Interviewer: What is the target, and where does the binder sit?

Designer: It is the protein component of ribonuclease P from Candidatus Saccharibacteria. The site spans helices, strands and loops, with hydrophobic side chains among many lysines and arginines.

Interviewer: The target sequence is: MISQQYRFHGHASVRYVLNKGKQARSKELSLKCAGNQRRRTSRMAVVVSKKVLKHAVDRNRTRRRIYEQLRLRLDKFRQVVDLVVIVYQPIDQLSPGQLGEQLDKLLVKLDVIS

The starting binder, a 70-residue minibinder, is: EYDFSDKQEEAIVVLFKMFWNLEKLFKEKGLSKELLEKYKEELISIAEKGDTKKAKKEYKKIVKEIIKNQ

Predicted structure:
């Protein structure tokens, strides 16, 4: 998340993914993804609204947990993609392994990983 | 720390929910991809101005027209 190469900036940067991207979802998460042949590295954003988690520290922890799982999987990405993750519910009950498994299922469904 | 404001995050969440449902509706009714993309661009444009209430209102009009005209 901190590295510029893995960040979206504003609505304009995510506009293409919002319109053209494929979407997959679970109870807690939704992913939307579009291929990006113009870029050398994938971009990702993790969106957690105040309606899901009231306190900023909790939102930032949730973003960091998801970014870490995505970072660990970058070597498995079949192509350069723009990826947006939406968190619909708190994920505090998910272990790191369980979170990774949920993300793997969604990433496979979107054909981002095999 | 994070590139999106609270308003931008809310707009993205609202658009994702609307687009999930709109995509399902277009698939069910056999409507064109081109028309779906046009509506999505309109809703994104409204939400980019920071007015998610207006985006929701326009979305409801679009859904109502699709149901009415089918």
């Amino acid at each position: 998340m901190i590295s510029q190469q893995y960040r979206f900036h504003g609505h304009a940067s995510v506009r293409y993914v919002l319109n053209k991207g494929k979407q997959a979802r679970s109870k807690e998460l939704s992913l939307k993804c579009a291929g990006n042949q113009r870029r050398r590295t994938s971009r990702m954003a993790v969106v957690v609204s105040k309606k899901v988690l009231k306190h900023a520290v909790d939102r930032n922890r949730t973003r960091r947990r998801i970014y870490e799982q995505l970072r660990l999987r970058l070597d498995k990405f079949r192509q350069v993609v723009d990826l947006v993750v939406i968190v619909y519910q708190p994920i505090d009950q998910l272990s790191p392994g369980q979170l990774g498994e949920q993300l793997d299922k969604l990433l496979v469904k979107l054909d981002v990983i095999s | 720390e994070y590139d999106f404001s609270d308003k931008q995050e809310e707009a993205i969440v609202v658009l994702f929910k609307m687009f999930w449902n709109l995509e399902k509706l277009f698939k069910e009714k056999g409507l064109s991809k081109e028309l779906l993309e046009k509506y999505k661009e309109e809703l994104i444009s409204i939400a980019e101005k920071g007015d998610t209430k207006k985006a929701k209102k326009e979305y409801k009009k679009i859904v109502k027209e699709i149901i009415k005209n089918q």

How are its variants judged?

Designer: Structures and outcomes alike are computed, not measured. Each variant carries replacements in the binder and is compared with the running best, which changes only when predicted binding improves.

Interviewer: What happens with proline in place of Asp3, in the opening loop?

Designer: Predicted binding is essentially unchanged. Both residues only graze the target around Phe8, so there seems little to lose.

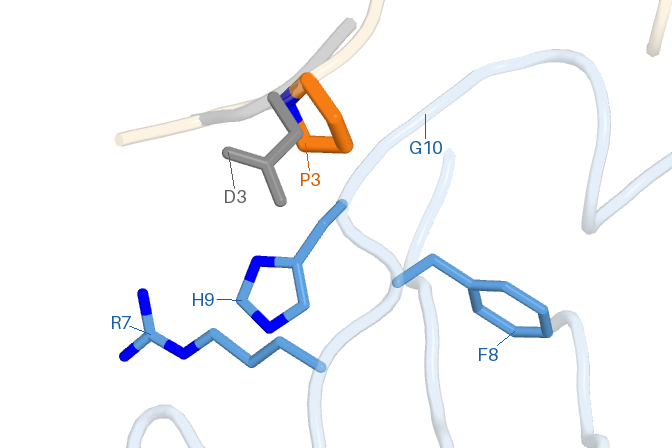
Proline (orange) in place of Asp3 (gray), with target Arg7, Phe8, His9 and Gly10 in blue. Only one of the repeated predictions is pictured each time, with dashes for its possible hydrogen bonds; the text goes by what most predictions agree on, which may be fewer bonds.

Interviewer: And alanine in place of Phe4, next door?

Designer: Predicted affinity decreases. The ring rests against target Val14 and Ala45, whereas alanine makes no lasting contact, probably being too short to reach this hydrophobic patch.

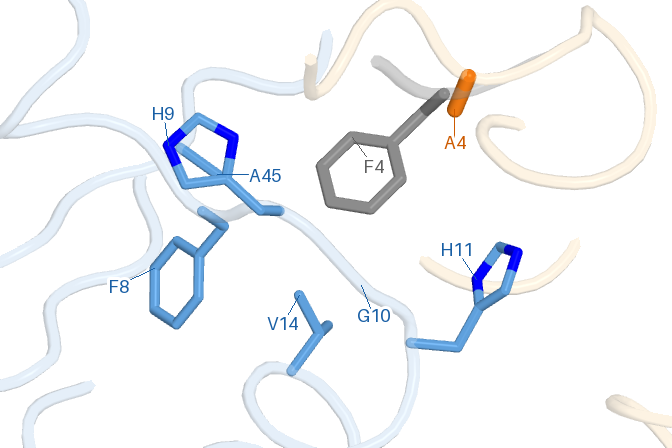
Alanine in place of Phe4, with target Phe8, Val14 and Ala45.

Interviewer: What about threonine in place of Phe4 plus, in helix 2, aspartate in place of Ile44 and tyrosine in place of Ser45?

Designer: Predicted binding is greatly reduced, and the binder cannot be placed reliably. Ile44 normally lies against target Arg15, Leu18 and Asn19. A charge beside that leucine may be costly, but the three effects cannot be separated.

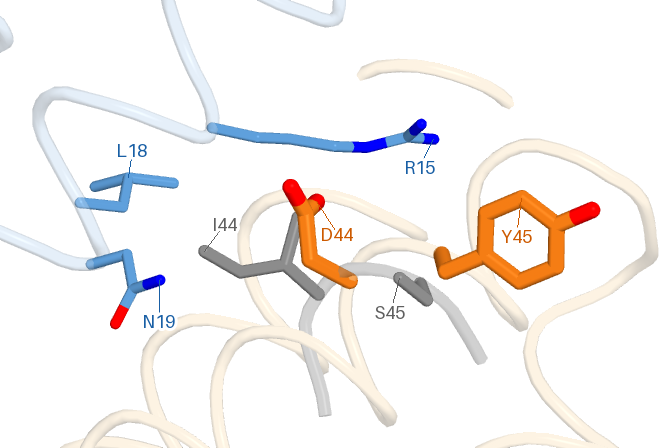
Aspartate in place of Ile44 and tyrosine in place of Ser45, with target Arg15, Leu18 and Asn19.

Interviewer: Serine in place of Glu37, in helix 2?

Designer: Predicted affinity holds steady. The salt bridge to target Lys20 gives way to hydrogen bonds with Asn19 and Lys20, and the backbone hydrogen bond to Asn19 survives. The charge appears dispensable.

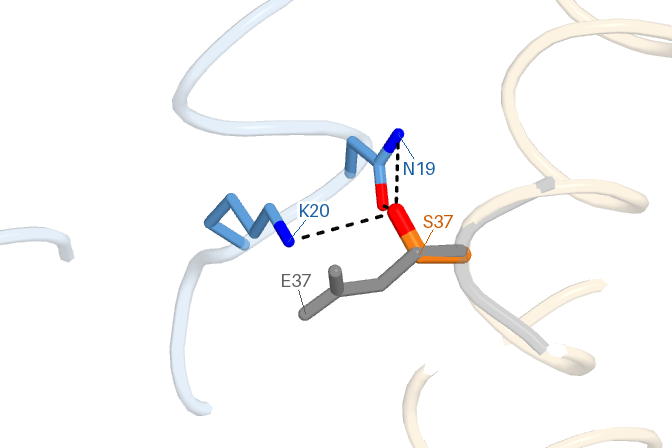
Serine in place of Glu37, with target Asn19 and Lys20.

Interviewer: How about methionine in place of Phe16 in helix 1, with aspartate in place of Glu41 in helix 2?

Designer: The pair is predicted to strengthen binding and joins the running best. Flexible methionine keeps the ring's contacts with target Leu18, Lys32 and Ile86, trading Val84 for Gln23. Aspartate retains the salt bridge to target Arg15 and adds a backbone hydrogen bond to it. Binder Ile12 also reaches target Leu18, and binder Val13 reaches target Tyr88. Either replacement could be responsible.

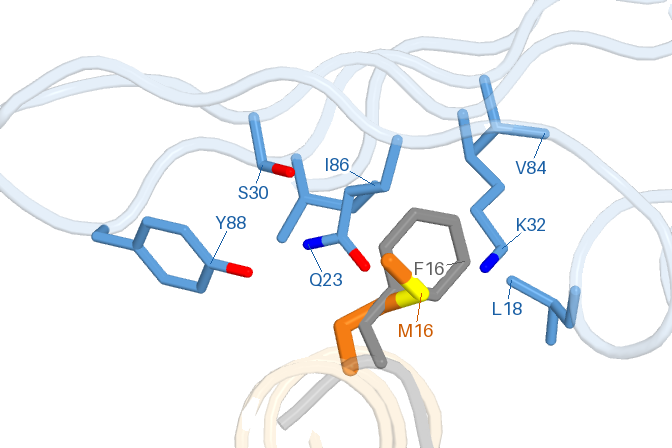
Methionine in place of Phe16, with target Leu18, Gln23, Lys32, Val84 and Ile86.

Interviewer: Along helix 1, what of tyrosine in place of Glu10, leucine in place of Ile12 and glutamine in place of Met16?

Designer: Predicted affinity decreases sharply. Tyrosine loses the salt bridge to target Lys51, and polar glutamine loses target Leu18 and Gln23. Leucine keeps isoleucine's contacts, so the other two are likelier causes.

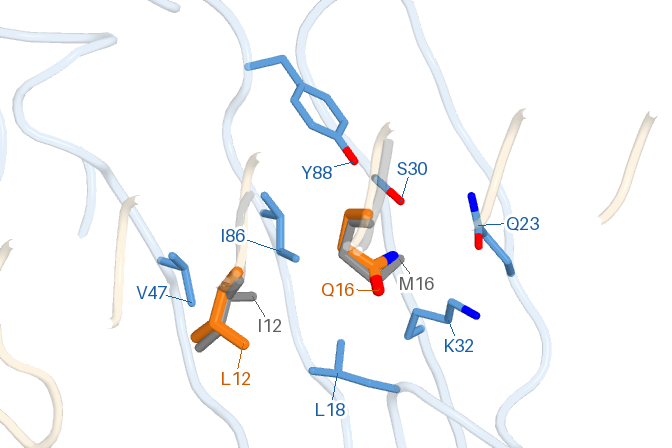
Glutamine in place of Met16 and leucine in place of Ile12, with target Leu18, Gln23, Lys32 and Val47.

Interviewer: Tyrosine in place of Trp20 in helix 1, serine in place of Glu37 and threonine in place of Ser45?

Designer: Predicted binding stays about the same. Tyrosine covers target Gln23 and Arg25 as tryptophan does, serine behaves as before, and threonine preserves the hydrogen bond to target Arg15.

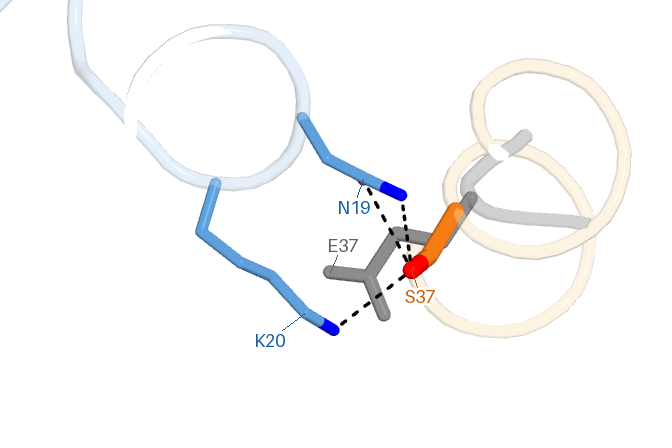
Serine in place of Glu37, with target Asn19 and Lys20.

Interviewer: What if phenylalanine returns in place of Met16?

Designer: That is predicted to weaken binding. The ring regains target Val84 but loses Gln23, while binder Ile12 and Val13 lose their added contacts. Since binder Asp41 stays, this isolates a benefit of methionine, which may let the helix settle more snugly.

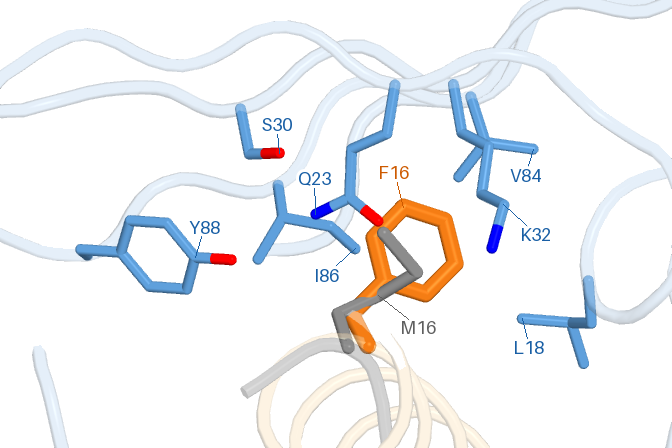
Phenylalanine in place of Met16, with target Leu18, Gln23, Val84 and Tyr88.

Interviewer: Methionine in place of Phe19 in helix 1, with glutamine in place of Glu37?

Designer: Predicted binding is much reduced. Methionine only brushes target Leu18, where the ring sits firmly. Glutamine loses the salt bridge to target Lys20 and the backbone hydrogen bond to Asn19. Both replacements may contribute.

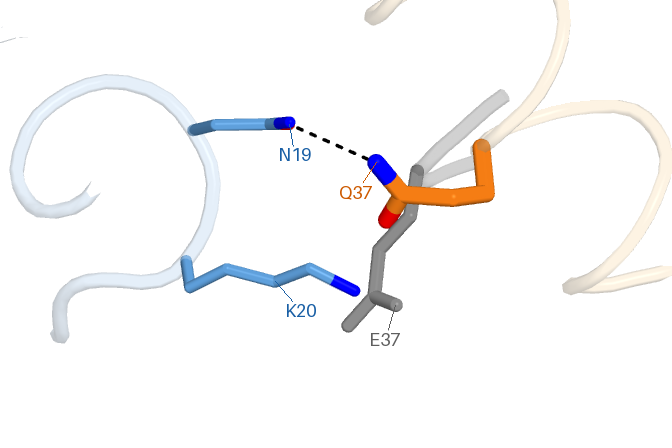
Glutamine in place of Glu37, with target Asn19 and Lys20.

Interviewer: Across both helices, how do threonine in place of Glu9, proline in place of Ile12 and glutamate in place of Lys40 fare?

Designer: Predicted affinity decreases steeply, with no dependable binding arrangement. Glu9 normally bonds to the backbone of target Val48 and pairs with Arg63, while Lys40 bonds to the backbone of target Asn19. Threonine is short and uncharged, and proline can break helices, but no single cause is established.

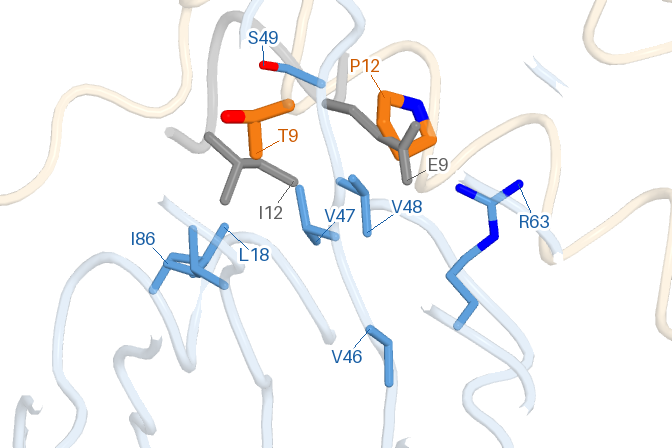
Threonine in place of Glu9 and proline in place of Ile12, with target Leu18, Val47, Val48 and Arg63.

Interviewer: Isoleucine in place of Val13 and leucine in place of Phe19, both in helix 1?

Designer: Together they are predicted to weaken binding. Position 13 shifts from target Tyr88 to Val47 and Ser49, and leucine scarcely reaches target Leu18. That again suggests a role for the ring at 19, without isolating it.

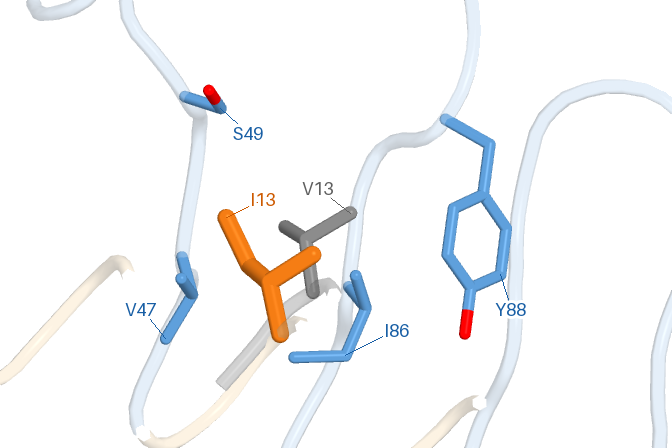
Isoleucine in place of Val13, with target Val47, Ser49, Ile86 and Tyr88.

Interviewer: What about glutamine in place of Glu1, leucine in place of Ile12 and threonine in place of Ser45?

Designer: Predicted binding is improved, and all three enter the running best. At the chain's tip, glutamine turns a glancing contact with target Arg7 into a backbone hydrogen bond. Leucine still meets target Leu18 and Val47, and threonine still bonds to Arg15. Elsewhere, binder Val13 gains target Ile86. The credit belongs to the set.

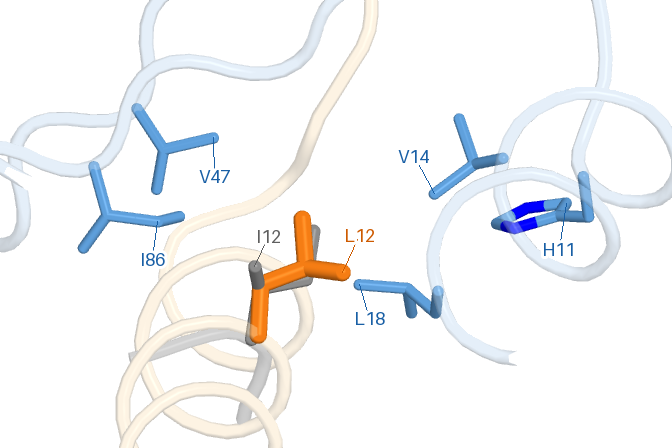
Leucine in place of Ile12, with target Val14, Leu18, Val47 and Ile86.

Interviewer: Glutamate in place of Asp3?

Designer: Predicted affinity is about level. The longer side chain has the same charge and still only skims target Phe8 and His9, now with Arg7 too.

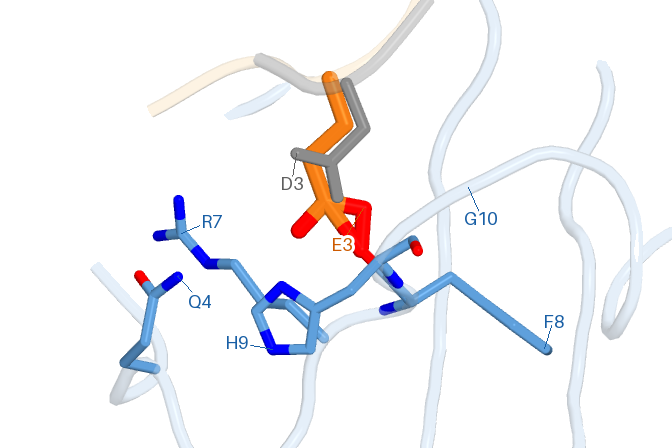
Glutamate in place of Asp3, with target Arg7, Phe8 and His9.

Interviewer: Arginine in place of Glu23, late in helix 1?

Designer: Predicted binding is reduced. The salt bridge to target Lys32 disappears, and arginine finds no stable partner. That lysine likely favors an opposite charge nearby.

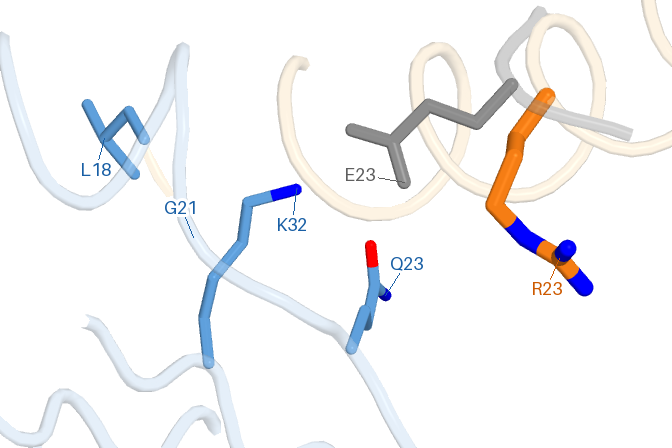
Arginine in place of Glu23, with target Gln23 and Lys32.

Interviewer: And glutamine in place of Glu37 on its own?

Designer: It is predicted to weaken binding greatly. Glutamine hydrogen-bonds to target Asn19 and Lys20 but lacks the salt bridge. Charge alone cannot explain this, because serine is tolerated. Glutamate and serine share a backbone hydrogen bond to Asn19 that glutamine loses, which may be the important difference.

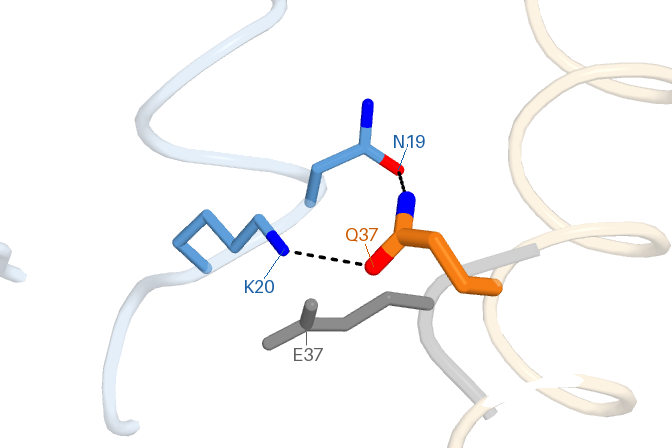
Glutamine in place of Glu37, with target Asn19 and Lys20.

Interviewer: Serine in place of Tyr2, in the opening loop?

Designer: Predicted affinity increases, making this the running best. Serine stays against target Arg63 but gives up a hydrogen bond to the backbone of Val46. Meanwhile binder Asp3 gains a salt bridge to target Arg7 and a hydrogen bond to Tyr67. The smaller residue may let the loop position its neighbor better.

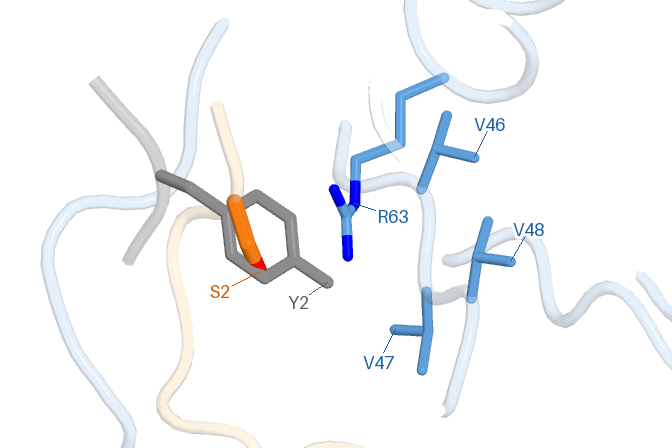
Serine in place of Tyr2, with target Val46 and Arg63.

Interviewer: In helix 1, what of tryptophan in place of Asp6, asparagine in place of Glu10 and phenylalanine in place of Leu12?

Designer: There is a large decrease in predicted affinity. Removing the two acids removes salt bridges to target Lys50, Arg59 and Lys51, while phenylalanine keeps contact with Leu18 and Val47. Lost charge pairing is a plausible cause, though added bulk could also matter.

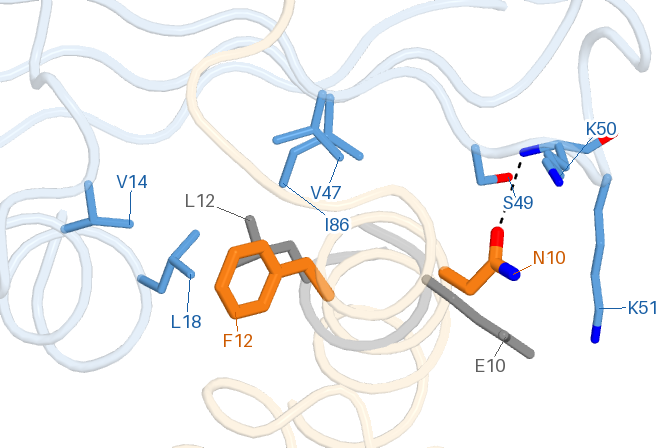
Phenylalanine in place of Leu12 and asparagine in place of Glu10, with target Leu18, Val47, Lys50 and Lys51.

Interviewer: Arginine in place of Lys17 in helix 1, with serine in place of Glu37?

Designer: Predicted binding is effectively unchanged. Arginine lies against target Tyr88 as lysine does, though close to the like charge of target Arg25. Serine again keeps the backbone bond to target Asn19.

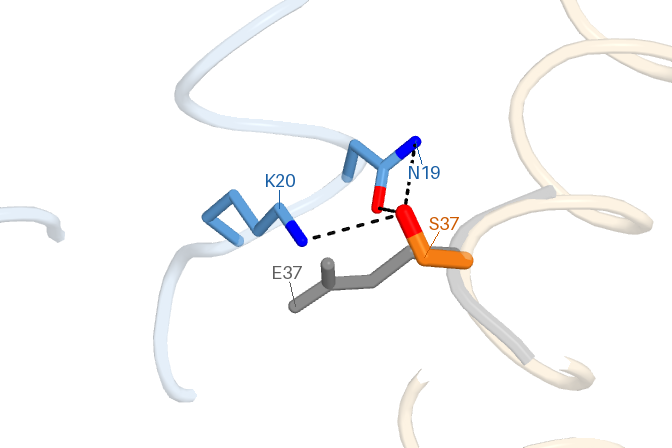
Serine in place of Glu37, with target Asn19 and Lys20.

Interviewer: Glutamate in place of Gln8 in helix 1, also with serine in place of Glu37?

Designer: Predicted affinity hardly moves. Glutamate turns a faint contact with target His11 into a hydrogen bond, and serine makes its usual bonds. An added contact need not bring a net gain.

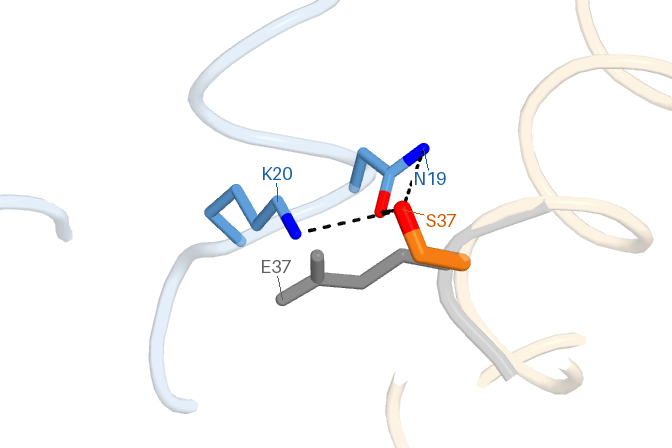
Serine in place of Glu37, with target Asn19 and Lys20.

Interviewer: Which design is best overall?

Designer: The one carrying Gln1, Ser2, Leu12, Met16, Asp41 and Thr45. Its predicted binding is greatly improved over the start, and its interface is modelled with confidence.

Its sequence is: QSDFSDKQEEALVVLMKMFWNLEKLFKEKGLSKELLEKYKDELITIAEKGDTKKAKKEYKKIVKEIIKNQ

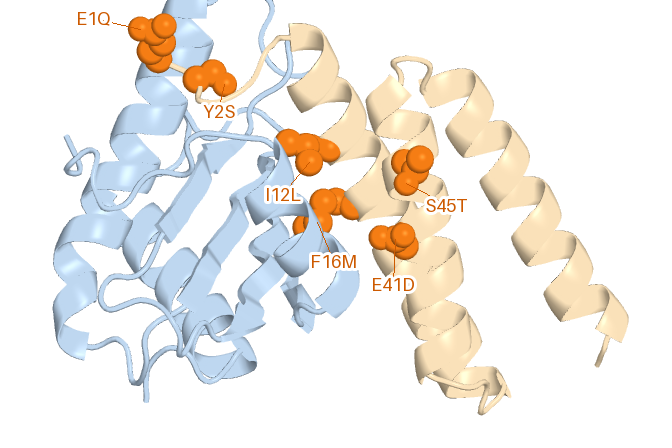
The final complex, with the target pale blue, the binder pale orange and side chains that differ from the start as orange spheres.

Interviewer: What does this target want from a binder?

Designer: The predictions favor a hydrophobic center bordered by acids. Binder Phe4 covers target Val14 and Ala45, and flexible Met16 suits the surface around target Leu18 and Ile86 better than phenylalanine. Binder Leu12, Val13, Phe19 and Ile44 complete that center, though their evidence comes from combined replacements. Position 20 accepts tryptophan or tyrosine.

Around it, acids at binder positions 6, 9 and 10 meet target Lys50, Arg59, Arg63 and Lys51. Those at 41 and 48 meet target Arg15, and the one at 23 meets Lys32. Serine is favored over tyrosine at 2, and position 37 takes glutamate or serine, both preserving the backbone bond to target Asn19.

The predictions argue against alanine at 4, arginine at 23 and glutamine at 37. Less certainly, they also disfavor polar residues in the center, proline within helix 1, and stripping that helix of its acids.